# Fitting a nanobody to a restriction enzyme domain

The target is a bacterial type I restriction enzyme R protein N-terminal domain-containing protein.

Target sequence: MTKSHRPPILKPDETYTFRKYFELRFAPADILQELGVNLTRGTIDWPVSNNQISRLIDLKERLEEAMQRVSLTSEAARREVLIAPILLEVAHITESKINIEYPIEINQFLRGDLDYYLQSQHQVLVVEAKHADLTRGFTQLAVELIALDQWVEGDEPILYGAVTTGDIWQFGSFQRENKLITQDLMLYRVPTDLEMLMQILVGILT

Starting nanobody, numbered sequentially: DVQLQASGGGSVQAGGSLRLSCVASQNIEDLNNMGWYRQVPGSQRERVALIFARFTIYAGSVEGRFTISRDNAKNSIYLQMNNLKPEDSAVYYCRANLRKSYWGQGTQVTVSS

Backbone model:
């Protein structure tokens, strides 16, 4: 933390929903620093999954047809035909519960709805949907992970999430003890990287 | 695990002052979320004052009258309560959030009209 003369980004007398962070035009690291969290870009070590995904081919074909037939200009379309099918298959494999539009309120800086919140016996996962601009979308995801850290009681040292347009996925992690968000350098494309994407999502929740 | 010990409660007349203290069993310098809550029997605990990152946040009913502070050298947080009113009577609990909520045992505040 620096002793800076610049005005603070976040104002104590205002309310900030998760979506409002998407609209802020400040550097993500500076925004997160005001919430007491550091940001780095790097490689995330994923929990290893060797599960055979028996319905992968069927899922891939469904996604490919949706991309041909559906206009994907809106977040809603992407959620319905790209993101939800992937997350439903992940939930099937991991026996997870999916909450859609899950409300959280910690305080005036940490509140709003999580687009998708998956819970397994072992871990949780947040997925934030955007129609475009995954760079600013990642700031919103990071704030959602900070809120989730305050919401979830348990000993898991790392919380995971993803921001996605449905056809491109970017992961983040929050090391809870170190107060560190890592933005993954890798992007995963659907359908090209679907198998790896699924193994990561399943591995997080297993 | 973090253990929290709250103290400083008591009985005062309306308009009086009290200072609550909460001592933590470990270093609090890196904690981002600490505060004071209060509970009247039969009601849910309500947030009174919170230190969250670089911010302090107060319930509207106590703003301007109560001040939360921390002393990292003593692993302590404090609640200075001025101009107390009978409706401030409650059991006051300190809370720290690391990877889960840790609560102190509470200290009774009673304000007579």
């Amino acid at each position: 933390m620096t002793k800076s003369h610049r005005p603070p980004i976040l104002k104590p007398d205002e309310t900030y929903t998760f979506r409002k962070y998407f609209e802020l035009r400040f550097a993500p690291a500076d925004i997160l620093q005001e919430l007491g969290v550091n940001l780095t870009r790097g490689t995330i070590d994923w929990p290893v999954s060797n599960n055979q995904i028996s319905r992968l081919i069927d899922l891939k074909e469904r996604l490919e047809e949706a991309m041909q037939r559906v206009s994907l200009t809106s977040e809603a379309a992407r959620r319905e035909v790209l993101i939800a099918p992937i997350l439903l298959e992940v939930a099937h494999i991991t026996e997870s519960k999916i909450n859609i539009e899950y409300p959280i309120e910690i305080n005036q800086f940490l509140r709003g709805d999580l687009d998708y919140y998956l819970q397994s016996q072992h871990q949780v996962l947040v997925v934030e949907a955007k129609h475009a601009d995954l760079t600013r979308g990642f700031t919103q995801l990071a704030v959602e992970l900070i809120a989730l850290d305050q919401w979830v009681e348990g000993d898991e040292p790392i919380l995971y999430g993803a921001v996605t347009t449905g056809d491109i996925w970017q992961f983040g992690s929050f090391q809870r003890e170190n107060k560190l968000i890592t933005q993954d350098l890798m992007l995963y494309r659907v359908p090209t990287d679907l198998e790896m994407l699924m193994q990561i999502l399943v591995g997080i929740l297993t | 695990d973090v253990q929290l010990q709250a103290s400083g409660g008591g009985s005062v007349q309306a308009g009086g002052s009290l200072r609550l203290s909460c001592v933590a069993s470990q270093n609090i310098e890196d904690l981002n979320n600490m505060g004071w809550y209060r509970q009247v029997p039969g009601s849910q605990r309500e947030r009174v004052a919170l230190i969250f990152a670089r911010f302090t946040i107060y319930a509207g009913s106590v703003e301007g009258r109560f001040t939360i502070s921390r002393d990292n050298a003593k692993n302590s947080i404090y609640l200075q309560m001025n101009n107390l009113k009978p409706e401030d009577s409650a059991v006051y609990y300190c809370r720290a959030n690391l990877r889960k909520s840790y609560w102190g045992q509470g200290t009774q505040v009673t304000v007579s009209s």

All structures and binding effects here are computed, not measured.

## 1. N32S, N97H, K100R

The starting nanobody has no reliable pose, so its contacts are unknown. Is predicted binding better after N32S in CDR1 with N97H and K100R in CDR3, or not?

Far better, yes, and this becomes the current lead. S32 hydrogen-bonds to target Q150, H97 to the target's D149 backbone, and R100 forms a salt bridge with target D155. These polar pairings may anchor the pose, though no swap can be credited alone.

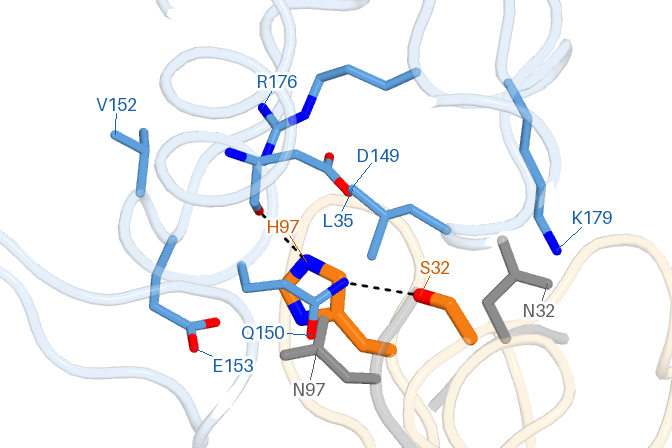
N32S and N97H near target D149 and Q150, with old side chains gray, new ones orange and target residues blue. In every panel, a dashed line is a polar contact in that particular model; the discussion ignores those that don't recur across predictions.

## 2. D30G, L31Y, R100S

In CDR1, D30 grazes target K179 and L31's backbone hydrogen-bonds to it, while R100 pairs with target D155. Are D30G, L31Y and R100S likely to hurt the interaction?

Yes, the prediction is much worse. The salt bridge disappears, as do the backbone bonds from binder positions 29 and 31 to target K179. Either loss could matter.

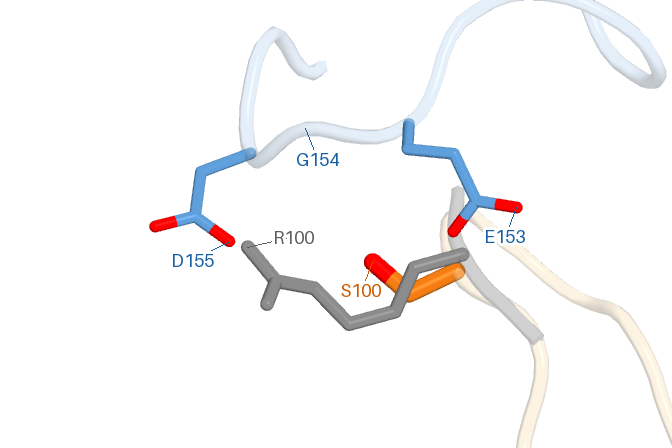
R100S beside target E153, G154 and D155.

## 3. D30Y, S32P

Binder D30 makes little contact, but S32 hydrogen-bonds to target Q150. Should D30Y and S32P leave the target bound more firmly than the current lead does?

No, less firmly, as modelled. P32 rests against target K179, and the CDR1 backbone bonds to that lysine vanish. Proline lacks serine's hydroxyl and may also distort the loop.

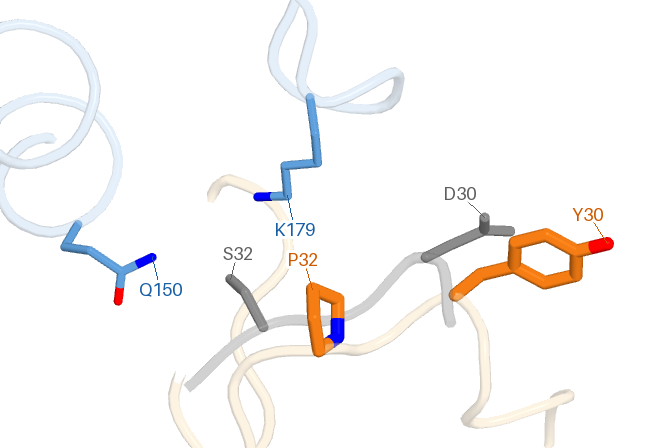
S32P and D30Y near target Q150 and K179.

## 4. F52L, S101P

CDR2's F52 nestles against target L35, F109 and L110, and CDR3's S101 hydrogen-bonds to target E153 through backbone and side chain. Is computed binding better after F52L and S101P?

No, it is far worse, with no dependable pose. Plausibly, leucine underfills the hydrophobic patch, while proline cannot donate serine's hydrogen bonds.

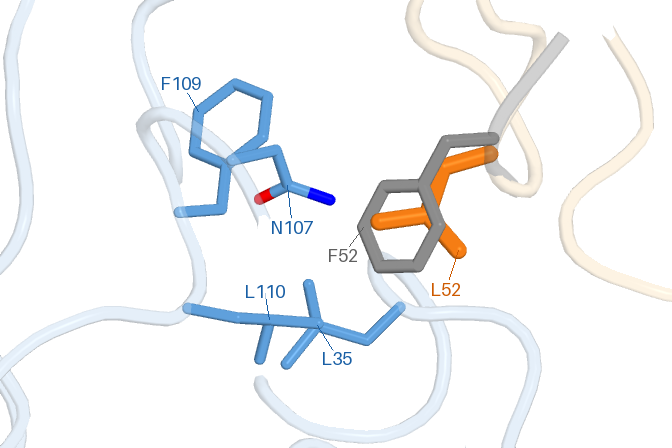
F52L among target L35, F109 and L110.

## 5. N33F, A53V

CDR1's N33 hydrogen-bonds to target Q150, and CDR2's A53 touches target L35. Would you expect N33F and A53V to hurt the interaction?

Yes, a large loss is predicted. The nanobody sits differently, with F33 against target N107, Q108 and F109, and V53 still on target L35. A bulky ring may not fit the polar spot asparagine occupied.

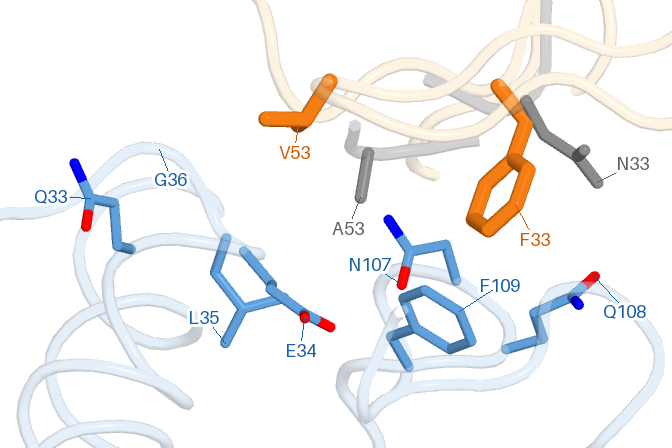
N33F and A53V near target L35 and F109, with the earlier binder laid onto the new pose.

## 6. A53M, L98G, R100T

Binder A53 meets target L35, CDR3's L98 meets target E177, and R100 reaches target E153 and D155. Do A53M, L98G and R100T give a firmer predicted hold?

No, a far weaker one, without a credible pose. Crowding at 53, a floppier CDR3 and the lost positive charge are all possible causes.

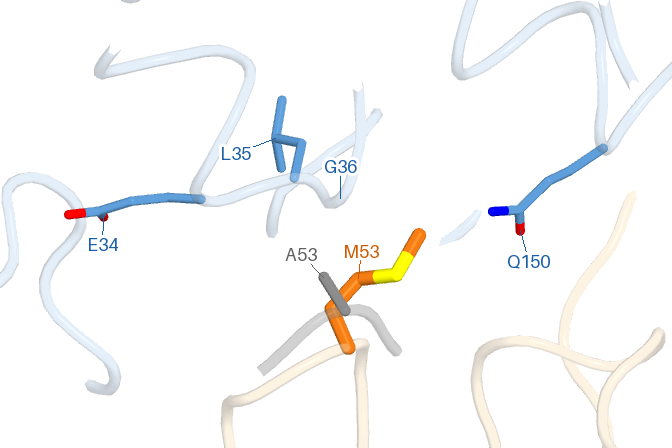
A53M near target E34, L35 and G36.

## 7. F55H, R100F

CDR2's F55 lies against target L10, P12 and F109, and R100 pairs with target D155. Is modelled binding better after F55H and R100F, or not?

It is much worse. H55 still touches target F109 and hydrogen-bonds to the target's E34 backbone; F100 lies on target E153 and G154. This apparently cannot repay the lost hydrophobic contact, salt bridge and CDR1 bonds to target K179.

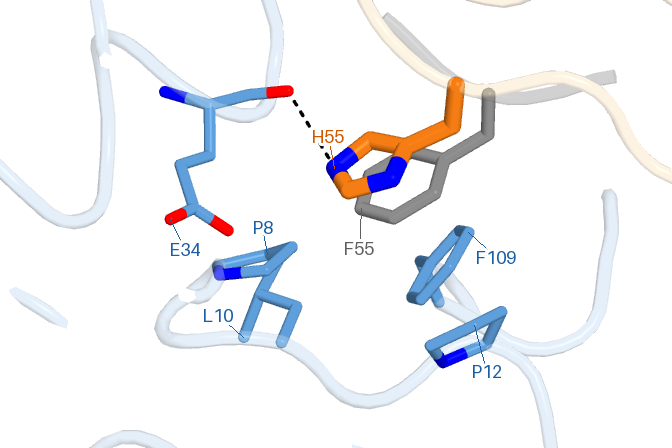
F55H near target L10, P12, E34 and F109.

## 8. F52Y, H97N

Binder F52 covers target L35, F109 and L110, while H97 engages target D149 and Q150. Are F52Y and H97N likely to harm the interaction?

Yes, severely, by prediction, and no trustworthy pose emerges. Tyrosine's hydroxyl may be costly to bury, or asparagine may fall short of histidine's partners.

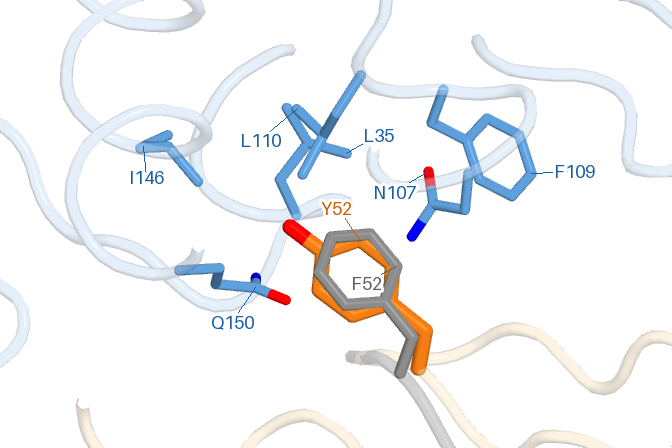
F52Y among target L35, F109, L110 and I146.

## 9. R54K, F55V

CDR2's R54 forms a salt bridge with target E34 and bonds to the target's L10 backbone; F55 touches target L10, P12 and F109. Should R54K and F55V hold the target more firmly?

No, far less firmly in the prediction, which settles on no clear pose. Charge and hydrophobicity survive, suggesting that reach or shape matters at one or both positions.

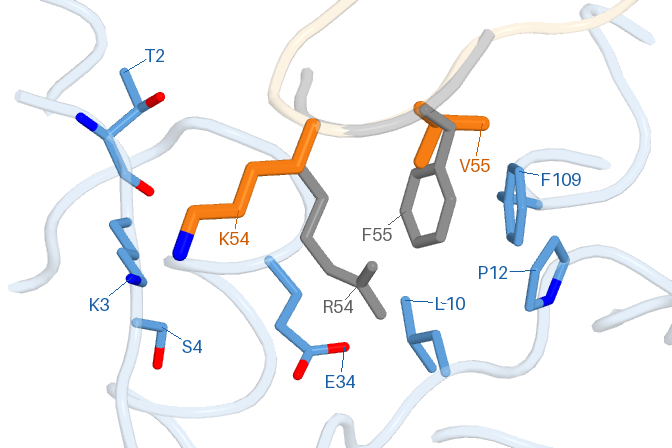
F55V and R54K near target L10, E34 and F109, with the variant laid onto the earlier pose.

## 10. A53G, R99F, S101L

Binder A53 touches target L35, CDR3's R99 pairs with target E177, and S101 bonds to target E153. Is predicted binding better after A53G, R99F and S101L?

No, far worse. F99 still lies against target D155, R176 and E177 but cannot form a salt bridge. L101 makes no lasting contact, and G53 only brushes the target. Nonpolar side chains probably suit this acidic stretch poorly.

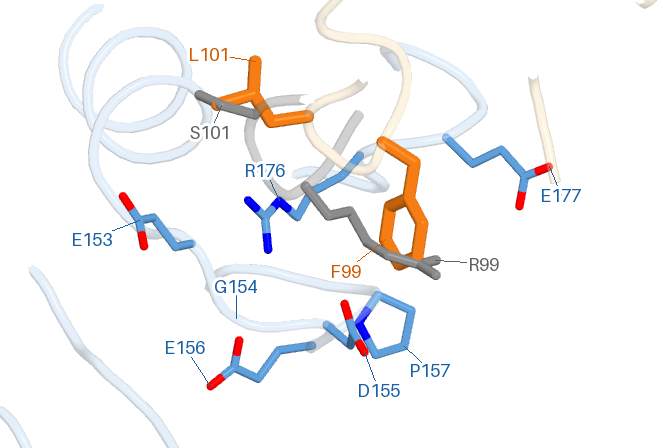
R99F and S101L near target E153, D155, R176 and E177.

## 11. L50Y, I57F

In CDR2, L50 has no stable partner, and I57 rests on target N107 and F109. Are L50Y and I57F likely to hurt the interaction?

No, they are predicted to help, and both join the current lead. Y50 hydrogen-bonds to target N107 and the I106 backbone, and F57 adds contact with target Q108. Binder R95 gains a salt bridge to target E153, while F52 trades target L35 and F109 for Q150. The larger side chains seem to reach the target's strand better.

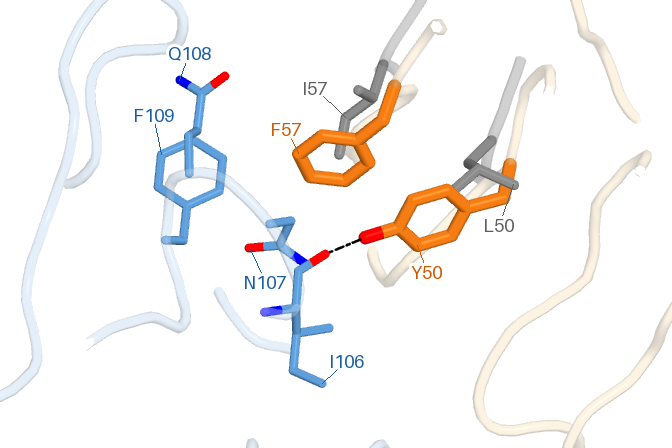
I57F and L50Y along target I106, N107, Q108 and F109.

## 12. L31F, N33S

Binder L31 bonds through its backbone to target K179, and N33 bonds to target Q150. Should L31F and N33S leave the target more firmly bound?

Yes, more firmly, as computed, so both carry forward. F31 and S33 keep those bonds, F52 gains contact with target L35 and I146, and H97 regains its bond to the target's D149 backbone. The swapped residues' own contacts don't explain the gain; neighbouring loops may settle better.

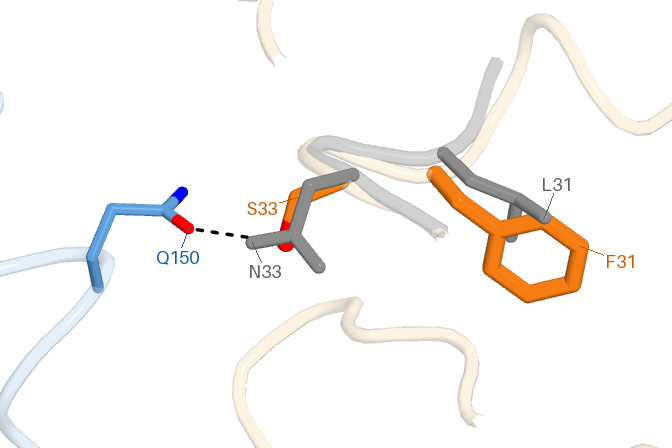
L31F and N33S near target Q150.

## 13. S33D, Y50Q, R99Y

Binder S33 bonds to target Q150, Y50 to target N107, and R99 to target G154, D155, R176 and E177. Is modelled binding better after S33D, Y50Q and R99Y, or not?

It is far worse. D33 and Q50 keep their partners, but Y99 loses the salt bridge to target E177 and the bonds to G154 and D155. Binder R95 loses its salt bridge too. A less positive binder may match this acidic surface poorly.

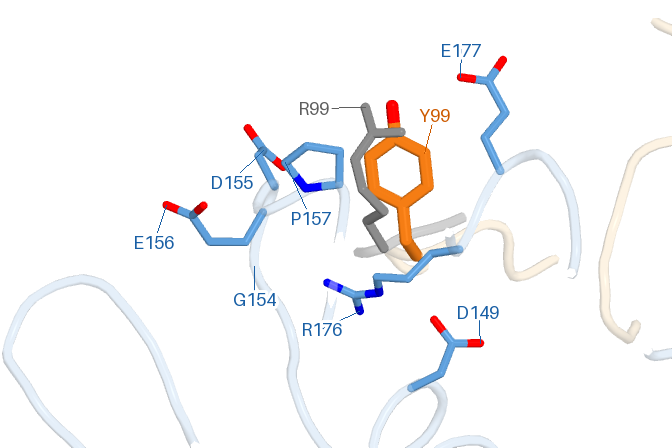
R99Y near target G154, D155, R176 and E177.

## 14. E29L, D30N

CDR1's E29 bonds through its backbone to target K179, which D30 only skims. Are E29L and D30N likely to hurt the interaction?

No, it is predicted to stay about the same, and the current lead stands. The contacts are unchanged, probably because a backbone bond asks little of the side chain.

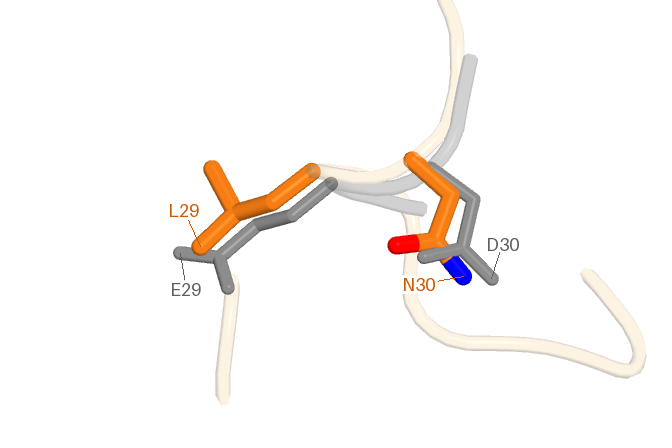
E29L and D30N, with no target residue close enough to draw.

## 15. D30S, Y50L

Binder D30 grazes target K179, and Y50 hydrogen-bonds to target N107. Should D30S and Y50L hold the target more firmly than the current lead does?

No, less firmly, by prediction. S30 keeps the faint contact, but L50 scarcely reaches target N107. The lost tyrosine bond is the likelier cause, consistent with step 11, though neither step isolates it.

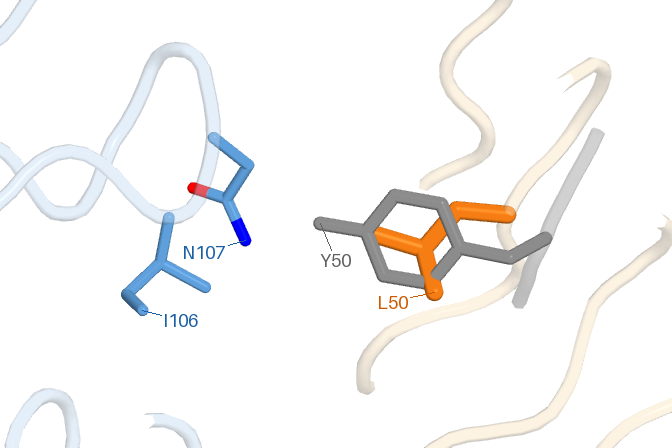
Y50L beside target I106 and N107.

## What this target wants

The best design combines steps 1, 11 and 12, has a confidently modelled interface, and is predicted to bind far better than the start.

Final nanobody: DVQLQASGGGSVQAGGSLRLSCVASQNIEDFSSMGWYRQVPGSQRERVAYIFARFTFYAGSVEGRFTISRDNAKNSIYLQMNNLKPEDSAVYYCRAHLRRSYWGQGTQVTVSS

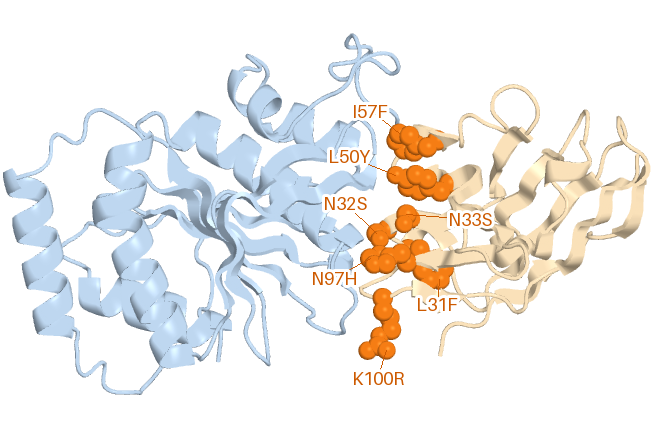
The final complex, target pale blue and binder pale orange, with side chains that differ from the start as orange spheres.

The predictions favor arginines facing the target's acids: binder R54, R95, R99 and R100 pair with target E34, E153, E177 and D155, respectively. They also favor aromatic rings in CDR2, with F52 on target L35, L110 and I146, F55 and F57 around target F109, and Y50 bonding to target N107.

Compact hydrogen-bonding side chains complete the interface: S32 and S33 at target Q150, H97 at target D149, and S101 at target E153. Binder positions 29 and 31 hold target K179 through their backbones and allow some side-chain variety.

The predictions argue against removing the arginines, putting proline at 32 or 101, adding bulk at 33, or replacing F52, A53 or F55. These swaps all came in combinations, so each warning is an inference.